Student: The target is a Micromonospora protein of the endonuclease/exonuclease/phosphatase family: MAHSKTRRSSSISTIIAIASFLTGRRTRPARPAGGAHPCRPERAGSRAGQRRTHINAHANSSIEDNGAPVDIPRTACAEQQFQEIKDLAIRKKDEGQVIVSGDLNIDFSEDRAYGYAKFPWQVFEANSLPNLRSCYNLYGEKGTGTHGSRHIDYVYFWKRLEDFRYLWMTDYQLVTGTRSDHNGVVATFAIEL

The starting minibinder is: SPNDDIKVLIKIIKKFKELYDKGELILSQVQYYIREINYFIRENKNKKVSKKDIEELIKLVEELIEKLKDYKKVVEQLKKLKKKLEEFLKSQ

Predicted complex (target, then binder):
């Protein structure tokens, strides 16, 4: 029925997000499984589950002040990048798992509090299912931060609704002692195929 | 919209009961959707959400708690979620 493997993926340019995948524990059945149960229908994303898209993002630094945009060309480039990442995630979600990771150079809590329309909180996560979901949104900010006291390095995944068993995050941790001035983020996922 | 989102969450919790009966329910998936419902409550604290749908979700969570009574950690998490849903209902 269920099967999984633990896997990791990483970007070398910055010590950022590693996804690992674990098998979920199943509950005791209410009754013995009877005859054959159908596999998930093709429409429910069987084809989508065969391809994993990792979007690695690195946004320009110095684009904001406590979540508020700084009105300079560098910021406009980052805003365009955030929208392009969202658009790509939307295009790829039907092909399989979508994971977005990287240094977005904006702190999660400051971004959410200010709520600028073109920054990651509003573009990626606010308001709707299905959508991208970050580790910080799901599990809260942990430790002292990914760079100084700020949480600017992210892991997101595309949350599917109709095939909700497909992929879900189960935890994340900060990884200290890296070769970078950033701490790493390792998010753990479970997959049901 | 929050009124569309809560209907999706209701459908998922209903499906969890069905999956439990088949022996196919995954506990980490239940824990994930506890977090999604907590997120929903948090983000819609100051918005109007159907009381009927909140009451339905509470009822479904209660039923899931009874089915999962042998799984102490997830039951504790579901009981905390139920309390947050009850507080959310009162705020409407």
């Amino acid at each position: 029925m269920a099967h999984s493997k633990t896997r990791r993926s990483s970007s070398i340019s910055t010590i950022i997000a590693i996804a690992s995948f674990l098998t979920g524990r199943r509950t005791r059945p209410a009754r013995p499984a009877g005859g054959a149960h159908p596999c998930r229908p093709e429409r429910a994303g069987s084809r989508a589950g065969q391809r994993r898209t990792h979007i690695n993002a690195h946004a320009n630094s110095s684009i904001e002040d406590n979540g508020a945009p700084v009105d300079i060309p560098r910021t406009a480039c980052a805003e365009q990048q955030f929208q392009e990442i969202k658009d790509l995630a939307i295009r790829k979600k039907d092909e399989g798992q979508v994971i977005v990771s990287g240094d977005l150079n904006i702190d999660f809590s400051e971004d959410r509090a200010y709520g600028y329309a073109k920054f990651p909180w509003q573009v990626f996560e606010a308001n709707s299912l299905p959508n991208l979901r970050s580790c910080y949104n799901l599990y809260g900010e942990k430790g002292t931060g990914t760079h100084g006291s700020r949480h600017i390095d992210y892991v997101y995944f595309w949350k599917r609704l109709e095939d909700f068993r497909y992929l879900w995050m189960t935890d994340y941790q900060l990884v200290t002692g890296t070769r970078s001035d950033h701490n790493g983020v390792v998010a753990t996922f479970a997959i049901e195929l | 919209s929050p009124n569309d989102d809560i209907k999706v969450l209701i459908k998922i919790i209903k499906k969890f009961k069905e999956l439990y009966d088949k022996g196919e329910l995954i506990l980490s998936q239940v824990q994930y959707y506890i977090r999604e419902i907590n997120y929903f409550i948090r983000e819609n604290k100051n918005k109007k959400v159907s009381k009927k749908d909140i009451e339905e979700l509470i009822k479904l969570v209660e039923e899931l708690i009874e089915k999962l009574k042998d799984y102490k950690k997830v039951v504790e998490q579901l009981k905390k979620l139920k309390k947050k849903l009850e507080e959310f209902l009162k705020s409407q």

Tutor: All the structures and binding effects we discuss are computed predictions, not measurements.

Student: Is Asp4Glu+Asp5Met in the binder likely to hurt the interaction?

Tutor: No, it is predicted to help, giving the best design so far. In the first helix, Asp5 rests against target Leu129, whereas Met5 meets target Ser128. Position 4 has no lasting contact either way, and binder Arg35 gains packing against target Leu138. An uncharged side chain may suit this spot better, though the two changes aren't separated.

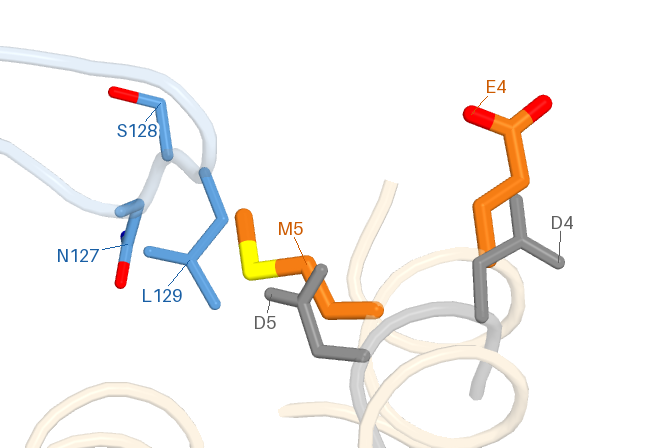
Asp4Glu+Asp5Met near target Ser128 and Leu129, with old side chains gray, new ones orange and target residues blue. Only one of the repeated predictions is pictured each time, with dashes for its possible hydrogen bonds; a bond that most other predictions lack is treated as absent in the text.

Student: Characterise the binding outcome of Leu27Ala+Tyr32Ser.

Tutor: Severely impaired binding is predicted. In the second helix, Leu27 touches target Thr27, and Tyr32 nestles among target Leu138, Phe157, Lys159 and Trp168. The variant has no reliable placement, plausibly because smaller side chains leave those surfaces uncovered.

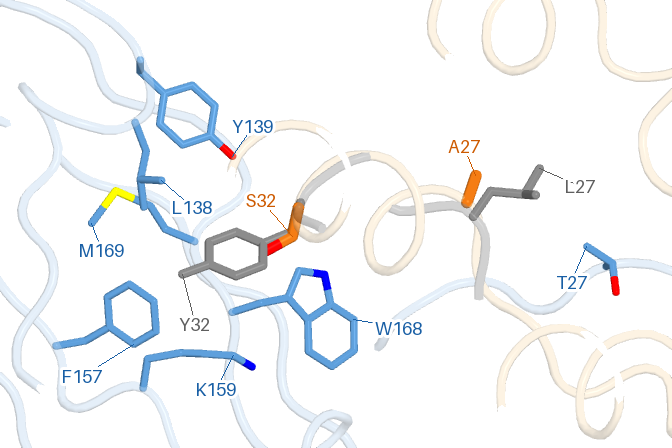
Leu27Ala+Tyr32Ser laid onto the earlier pose, beside target Thr27, Phe157 and Trp168.

Student: What does Phe16Tyr+Glu43Asp do to the interaction?

Tutor: It is expected to loosen it greatly, leaving no convincing bound arrangement. Phe16 lies against target Phe164, while Glu43 forms a salt bridge with target Arg112 and touches Trp121. The added hydroxyl may fit poorly, or the shorter aspartate may fall short of its partner.

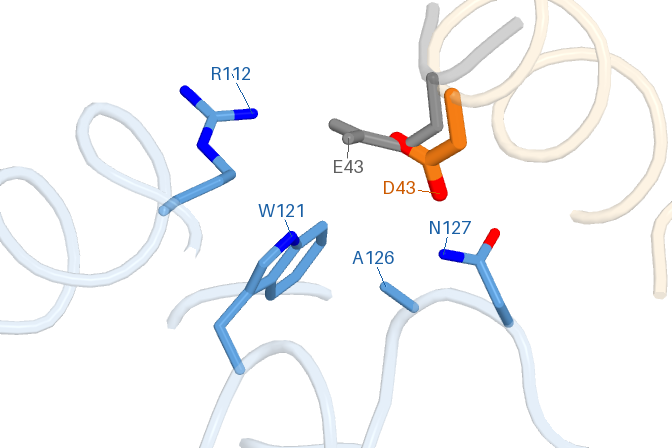
Glu43Asp beside target Arg112 and Trp121.

Student: Would Phe16Leu+Arg35Met strengthen the binder's grip?

Tutor: No, the modelled grip is much weaker. Leu16 still meets target Phe164. Met35 keeps target Tyr139 but loses arginine's packing and hydrogen bond to the backbone of target Leu138, a bond its side chain cannot donate. Binder Ile26 and Gln29 also shed contacts, so the damage may be distributed.

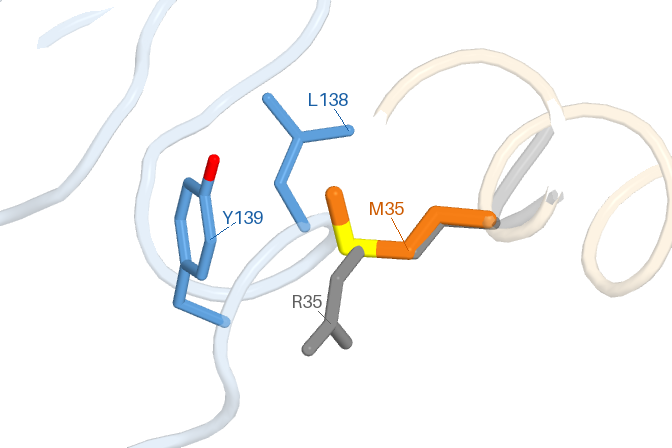
Arg35Met near target Leu138 and Tyr139, with the old binder laid onto the new pose.

Student: Is Leu27Ile+Tyr32Phe likely to do harm?

Tutor: Yes, considerable harm is predicted. Yet Ile27 keeps target Thr27, and Phe32 keeps all the tyrosine's partners. Elsewhere, binder Lys11 gains a salt bridge to target Glu162, while binder Gln29 and Tyr39 lose target Arg165 and Trp121, respectively. The contacts don't readily explain so large a drop.

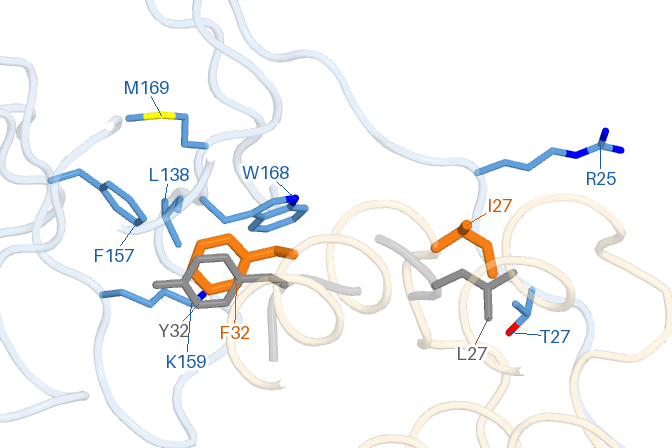
Leu27Ile+Tyr32Phe with target Thr27, Leu138, Phe157 and Trp168.

Student: How would you characterise binding after Val8Ala+Arg35Ile?

Tutor: Greatly impaired, in a prediction that cannot settle where the binder sits. Val8 touches target Leu161, and alanine offers less nonpolar surface. Isoleucine cannot supply Arg35's hydrogen bond to target Leu138. Either loss could matter.

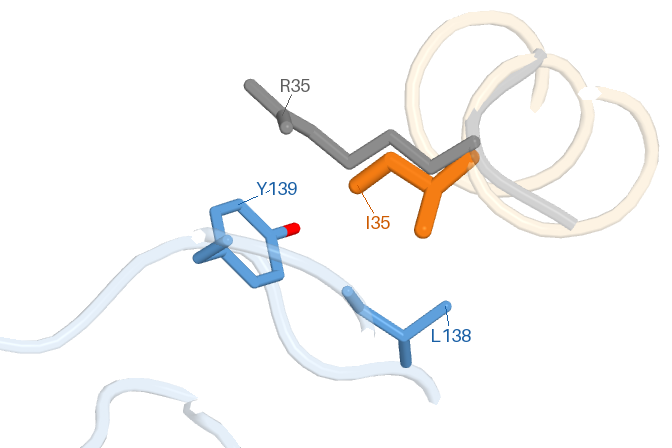
Arg35Ile laid onto the earlier pose, beside target Leu138 and Tyr139.

Student: Say what Leu19Arg+Tyr20Gly does to the interaction.

Tutor: It sharply loosens the modelled interaction, and no dependable complex emerges. Leu19 sits against target Phe164 and Arg165, and Tyr20 against target Thr27. Arginine would bring like charges together, while glycine removes a ring and may destabilise the first helix.

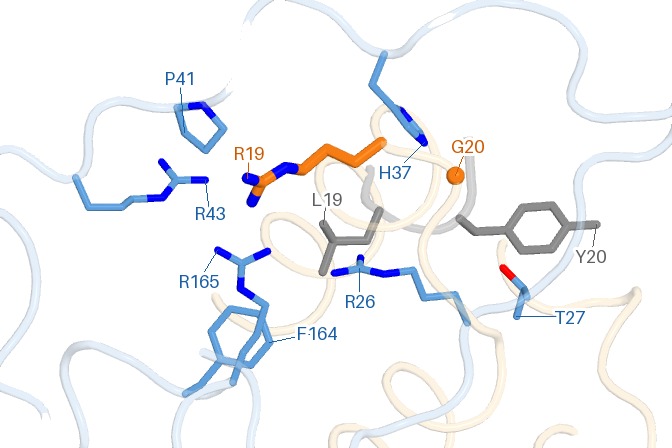
Leu19Arg+Tyr20Gly laid onto the earlier pose, near target Thr27, Phe164 and Arg165.

Student: Would Val8Glu+Arg42Lys strengthen the grip?

Tutor: No, it is predicted to weaken it. Glu8 still touches target Leu161, but puts a charge beside a nonpolar group. Arg42 hydrogen-bonds to target Asn137 through both its backbone and side chain, whereas Lys42 finds no regular partner. Binder Arg35 also loses its hydrogen bond. These costs may outweigh any relief from Arg42's closeness to the positive target Arg112.

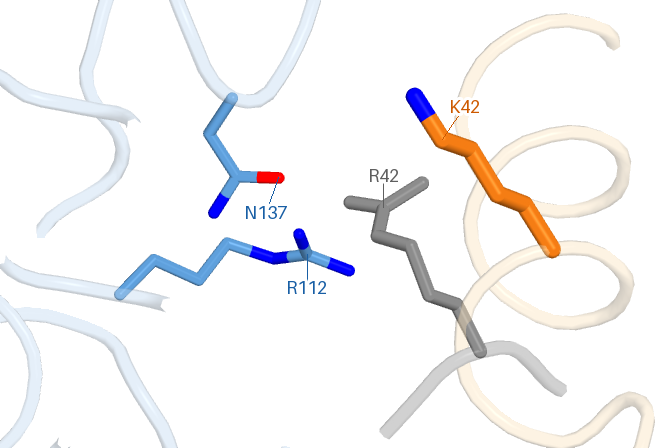
Arg42Lys beside target Arg112 and Asn137.

Student: Is Ile26Lys+Gln29Leu likely to hurt?

Tutor: No, it is expected to help, and both changes join Glu4 and Met5 in the best design so far. In the binder's loop, Lys26 keeps target Trp168, exchanges target Gly24, Arg25 and Arg26 for target Ile12, and turns packing against target Glu192 into a salt bridge. Leu29 gives up glutamine's hydrogen bond to the backbone of target Phe164 but stays against Phe164, Arg165 and Trp168. Leucine plausibly suits those aromatic rings, though the binder also shifts, making credit hard to assign.

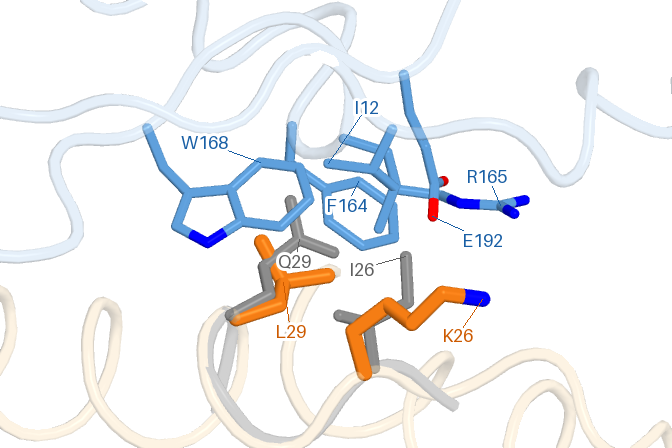
Ile26Lys+Gln29Leu near target Phe164, Trp168 and Glu192, with the old binder laid onto the new pose.

Student: Characterise the outcome of Lys15Glu+Lys26Asp.

Tutor: Badly impaired predicted binding, with no trustworthy placement. Lys15 lies along target Phe164, where glutamate offers a shorter nonpolar stretch. Asp26 cannot keep the salt bridge to target Glu192. This step can't distinguish the effects of the two charge reversals.

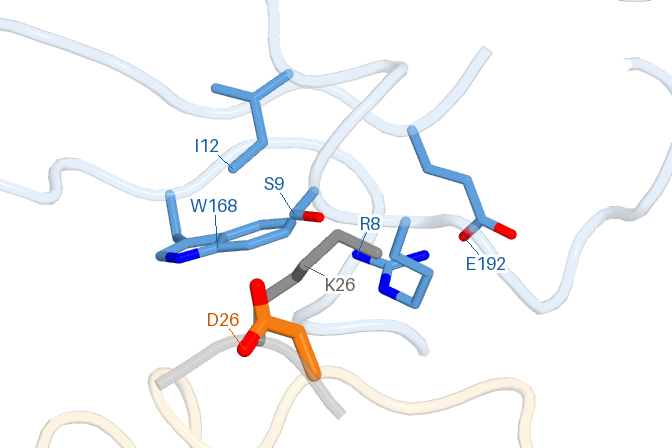
Lys26Asp with target Ile12, Trp168 and Glu192.

Student: What does Leu19Phe+Glu24Tyr do?

Tutor: It loosens the computed interaction drastically, leaving the bound arrangement uncertain. Phenylalanine may crowd Leu19's place against target Phe164 and Arg165, and tyrosine cannot reproduce the salt bridge from the binder's loop residue Glu24 to that arginine.

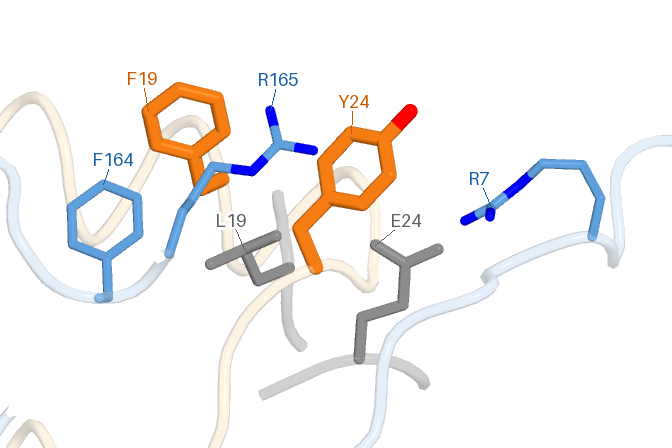
Leu19Phe+Glu24Tyr beside target Arg7, Phe164 and Arg165.

Student: Would Leu19Asp+Phe88Leu give a stronger grip?

Tutor: No, a far weaker one is predicted, without a credible complex. Aspartate would replace Leu19's nonpolar contact with a charge beside target Phe164. Phe88, in the fourth helix, has no persistent target contact, so any effect there is probably indirect.

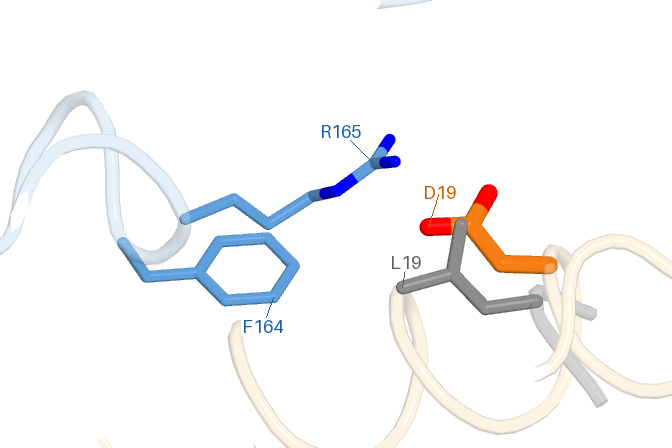
Leu19Asp laid onto the earlier pose, near target Phe164 and Arg165.

Student: Is Leu29Ile+Glu36His likely to damage the interaction?

Tutor: Yes, heavily, and the prediction offers no firm placement. Isoleucine branches nearer the backbone and may fit Leu29's aromatic surroundings poorly. Glu36 touches target Leu138 and forms a salt bridge with target Arg133, which histidine cannot replace.

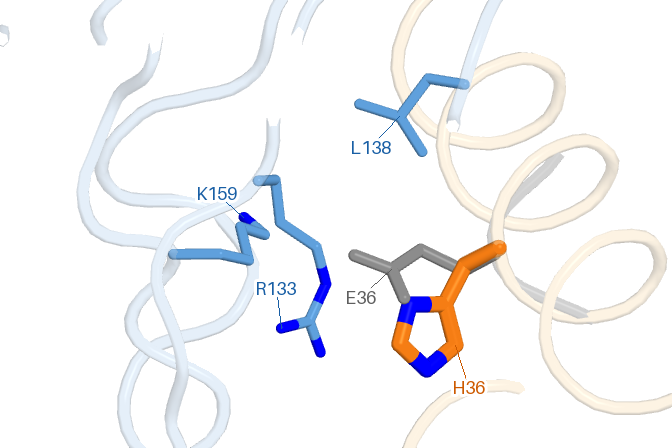
Glu36His laid onto the earlier pose, beside target Arg133 and Leu138.

Student: Describe the binding outcome of Glu4Gln+Glu43Asp.

Tutor: Strongly impaired binding is expected, with the binder's position unresolved. Glu4 only grazes target Leu129, while Glu43 engages target Arg112 and Trp121. Both steps containing Glu43Asp fare badly, suggesting that reach matters as well as charge, though neither isolates it.

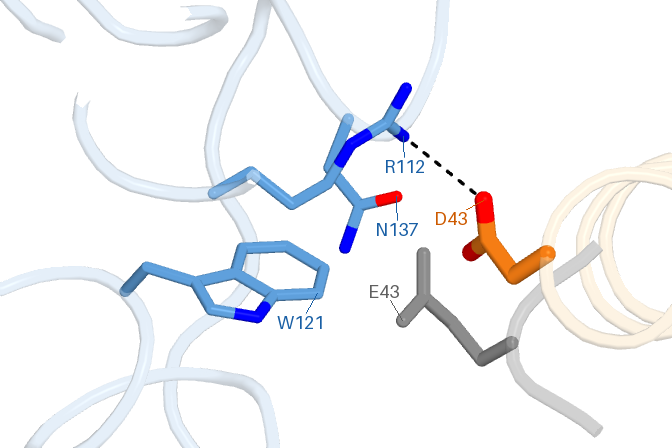
Glu43Asp with target Arg112, Trp121 and Asn137.

Student: Say what Tyr32Met+Arg35His does to the interaction.

Tutor: It is predicted to loosen it severely, and no clear binding mode remains. Methionine lacks the broad ring that Tyr32 sets among target Leu138, Phe157, Lys159, Trp168 and Met169. Histidine may be too short for Arg35's bond to the target backbone.

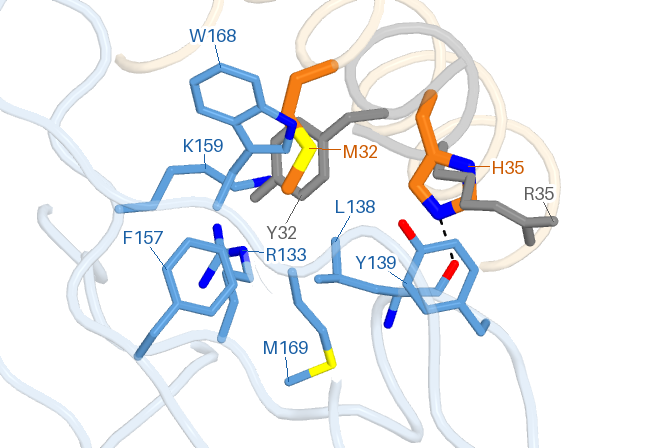
Tyr32Met+Arg35His near target Leu138, Tyr139, Phe157 and Trp168.

Student: Would Lys26Asp+Tyr71Glu strengthen the grip?

Tutor: Yes, it strengthens predicted binding and becomes the best design so far. Asp26 loses target Ile12 and Glu192, keeps Trp168, and hydrogen-bonds to the backbone of target Ser9. In another binder loop, Tyr71 has no stable partner, but Glu71 hydrogen-bonds to target Ser4 and Thr6. Binder Tyr20 and Asp21 also engage this N-terminal stretch, although Glu24 loses its salt bridge and Ser28 and Arg42 lose some hydrogen bonding. Since Lys26Asp fares badly alongside Lys15Glu, the accompanying change seems decisive.

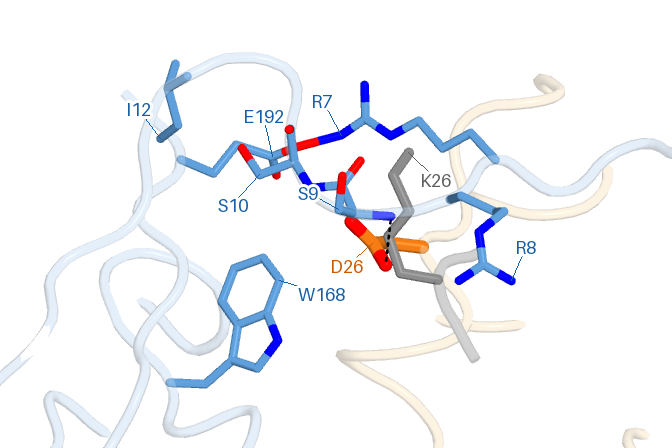
Lys26Asp beside target Ser9, Trp168 and Glu192.

Student: Which design is best overall?

Tutor: The one carrying Asp4Glu+Asp5Met+Ile26Asp+Gln29Leu+Tyr71Glu relative to the start. Its predicted binding is far better, and its interface is modelled with confidence: SPNEMIKVLIKIIKKFKELYDKGELDLSLVQYYIREINYFIRENKNKKVSKKDIEELIKLVEELIEKLKDEKKVVEQLKKLKKKLEEFLKSQ

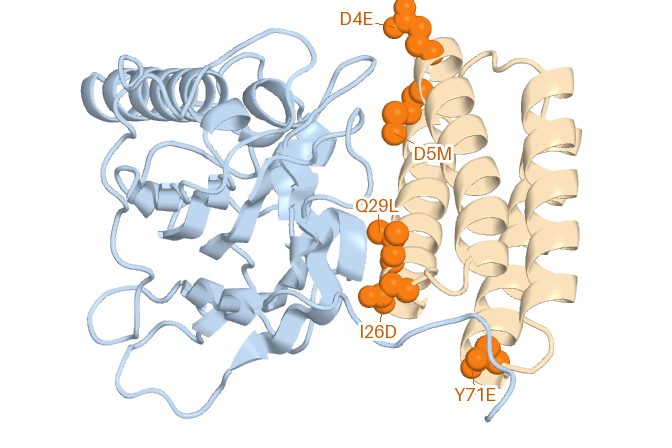
The final complex, with the target pale blue, the binder pale orange and side chains that differ from the start as orange spheres.

Student: What does this target want from a binder?

Tutor: The predictions favor nonpolar cover for target Phe164 and Trp168, supplied by binder Ile12, Phe16, Leu19, Leu29, Tyr32 and the hydrocarbon part of Lys15. Binder Met5 covers target Leu129 and Leu161.

Along the second helix, they favor long charged side chains: Glu36 and Glu43 for target Arg133 and Arg112, and Arg35 and Arg42 for the backbone of target Leu138 and Asn137. In the loops, the hydrogen-bond acceptors Asp26 and Glu71 appear to suit the target's N-terminal stretch.

Because the changes come in pairs, single-position lessons remain inferences. Still, the predictions argue against charge or extra bulk at binder position 19, shortening Glu43, giving up Arg35's hydrogen bond, or replacing Tyr32, even with phenylalanine.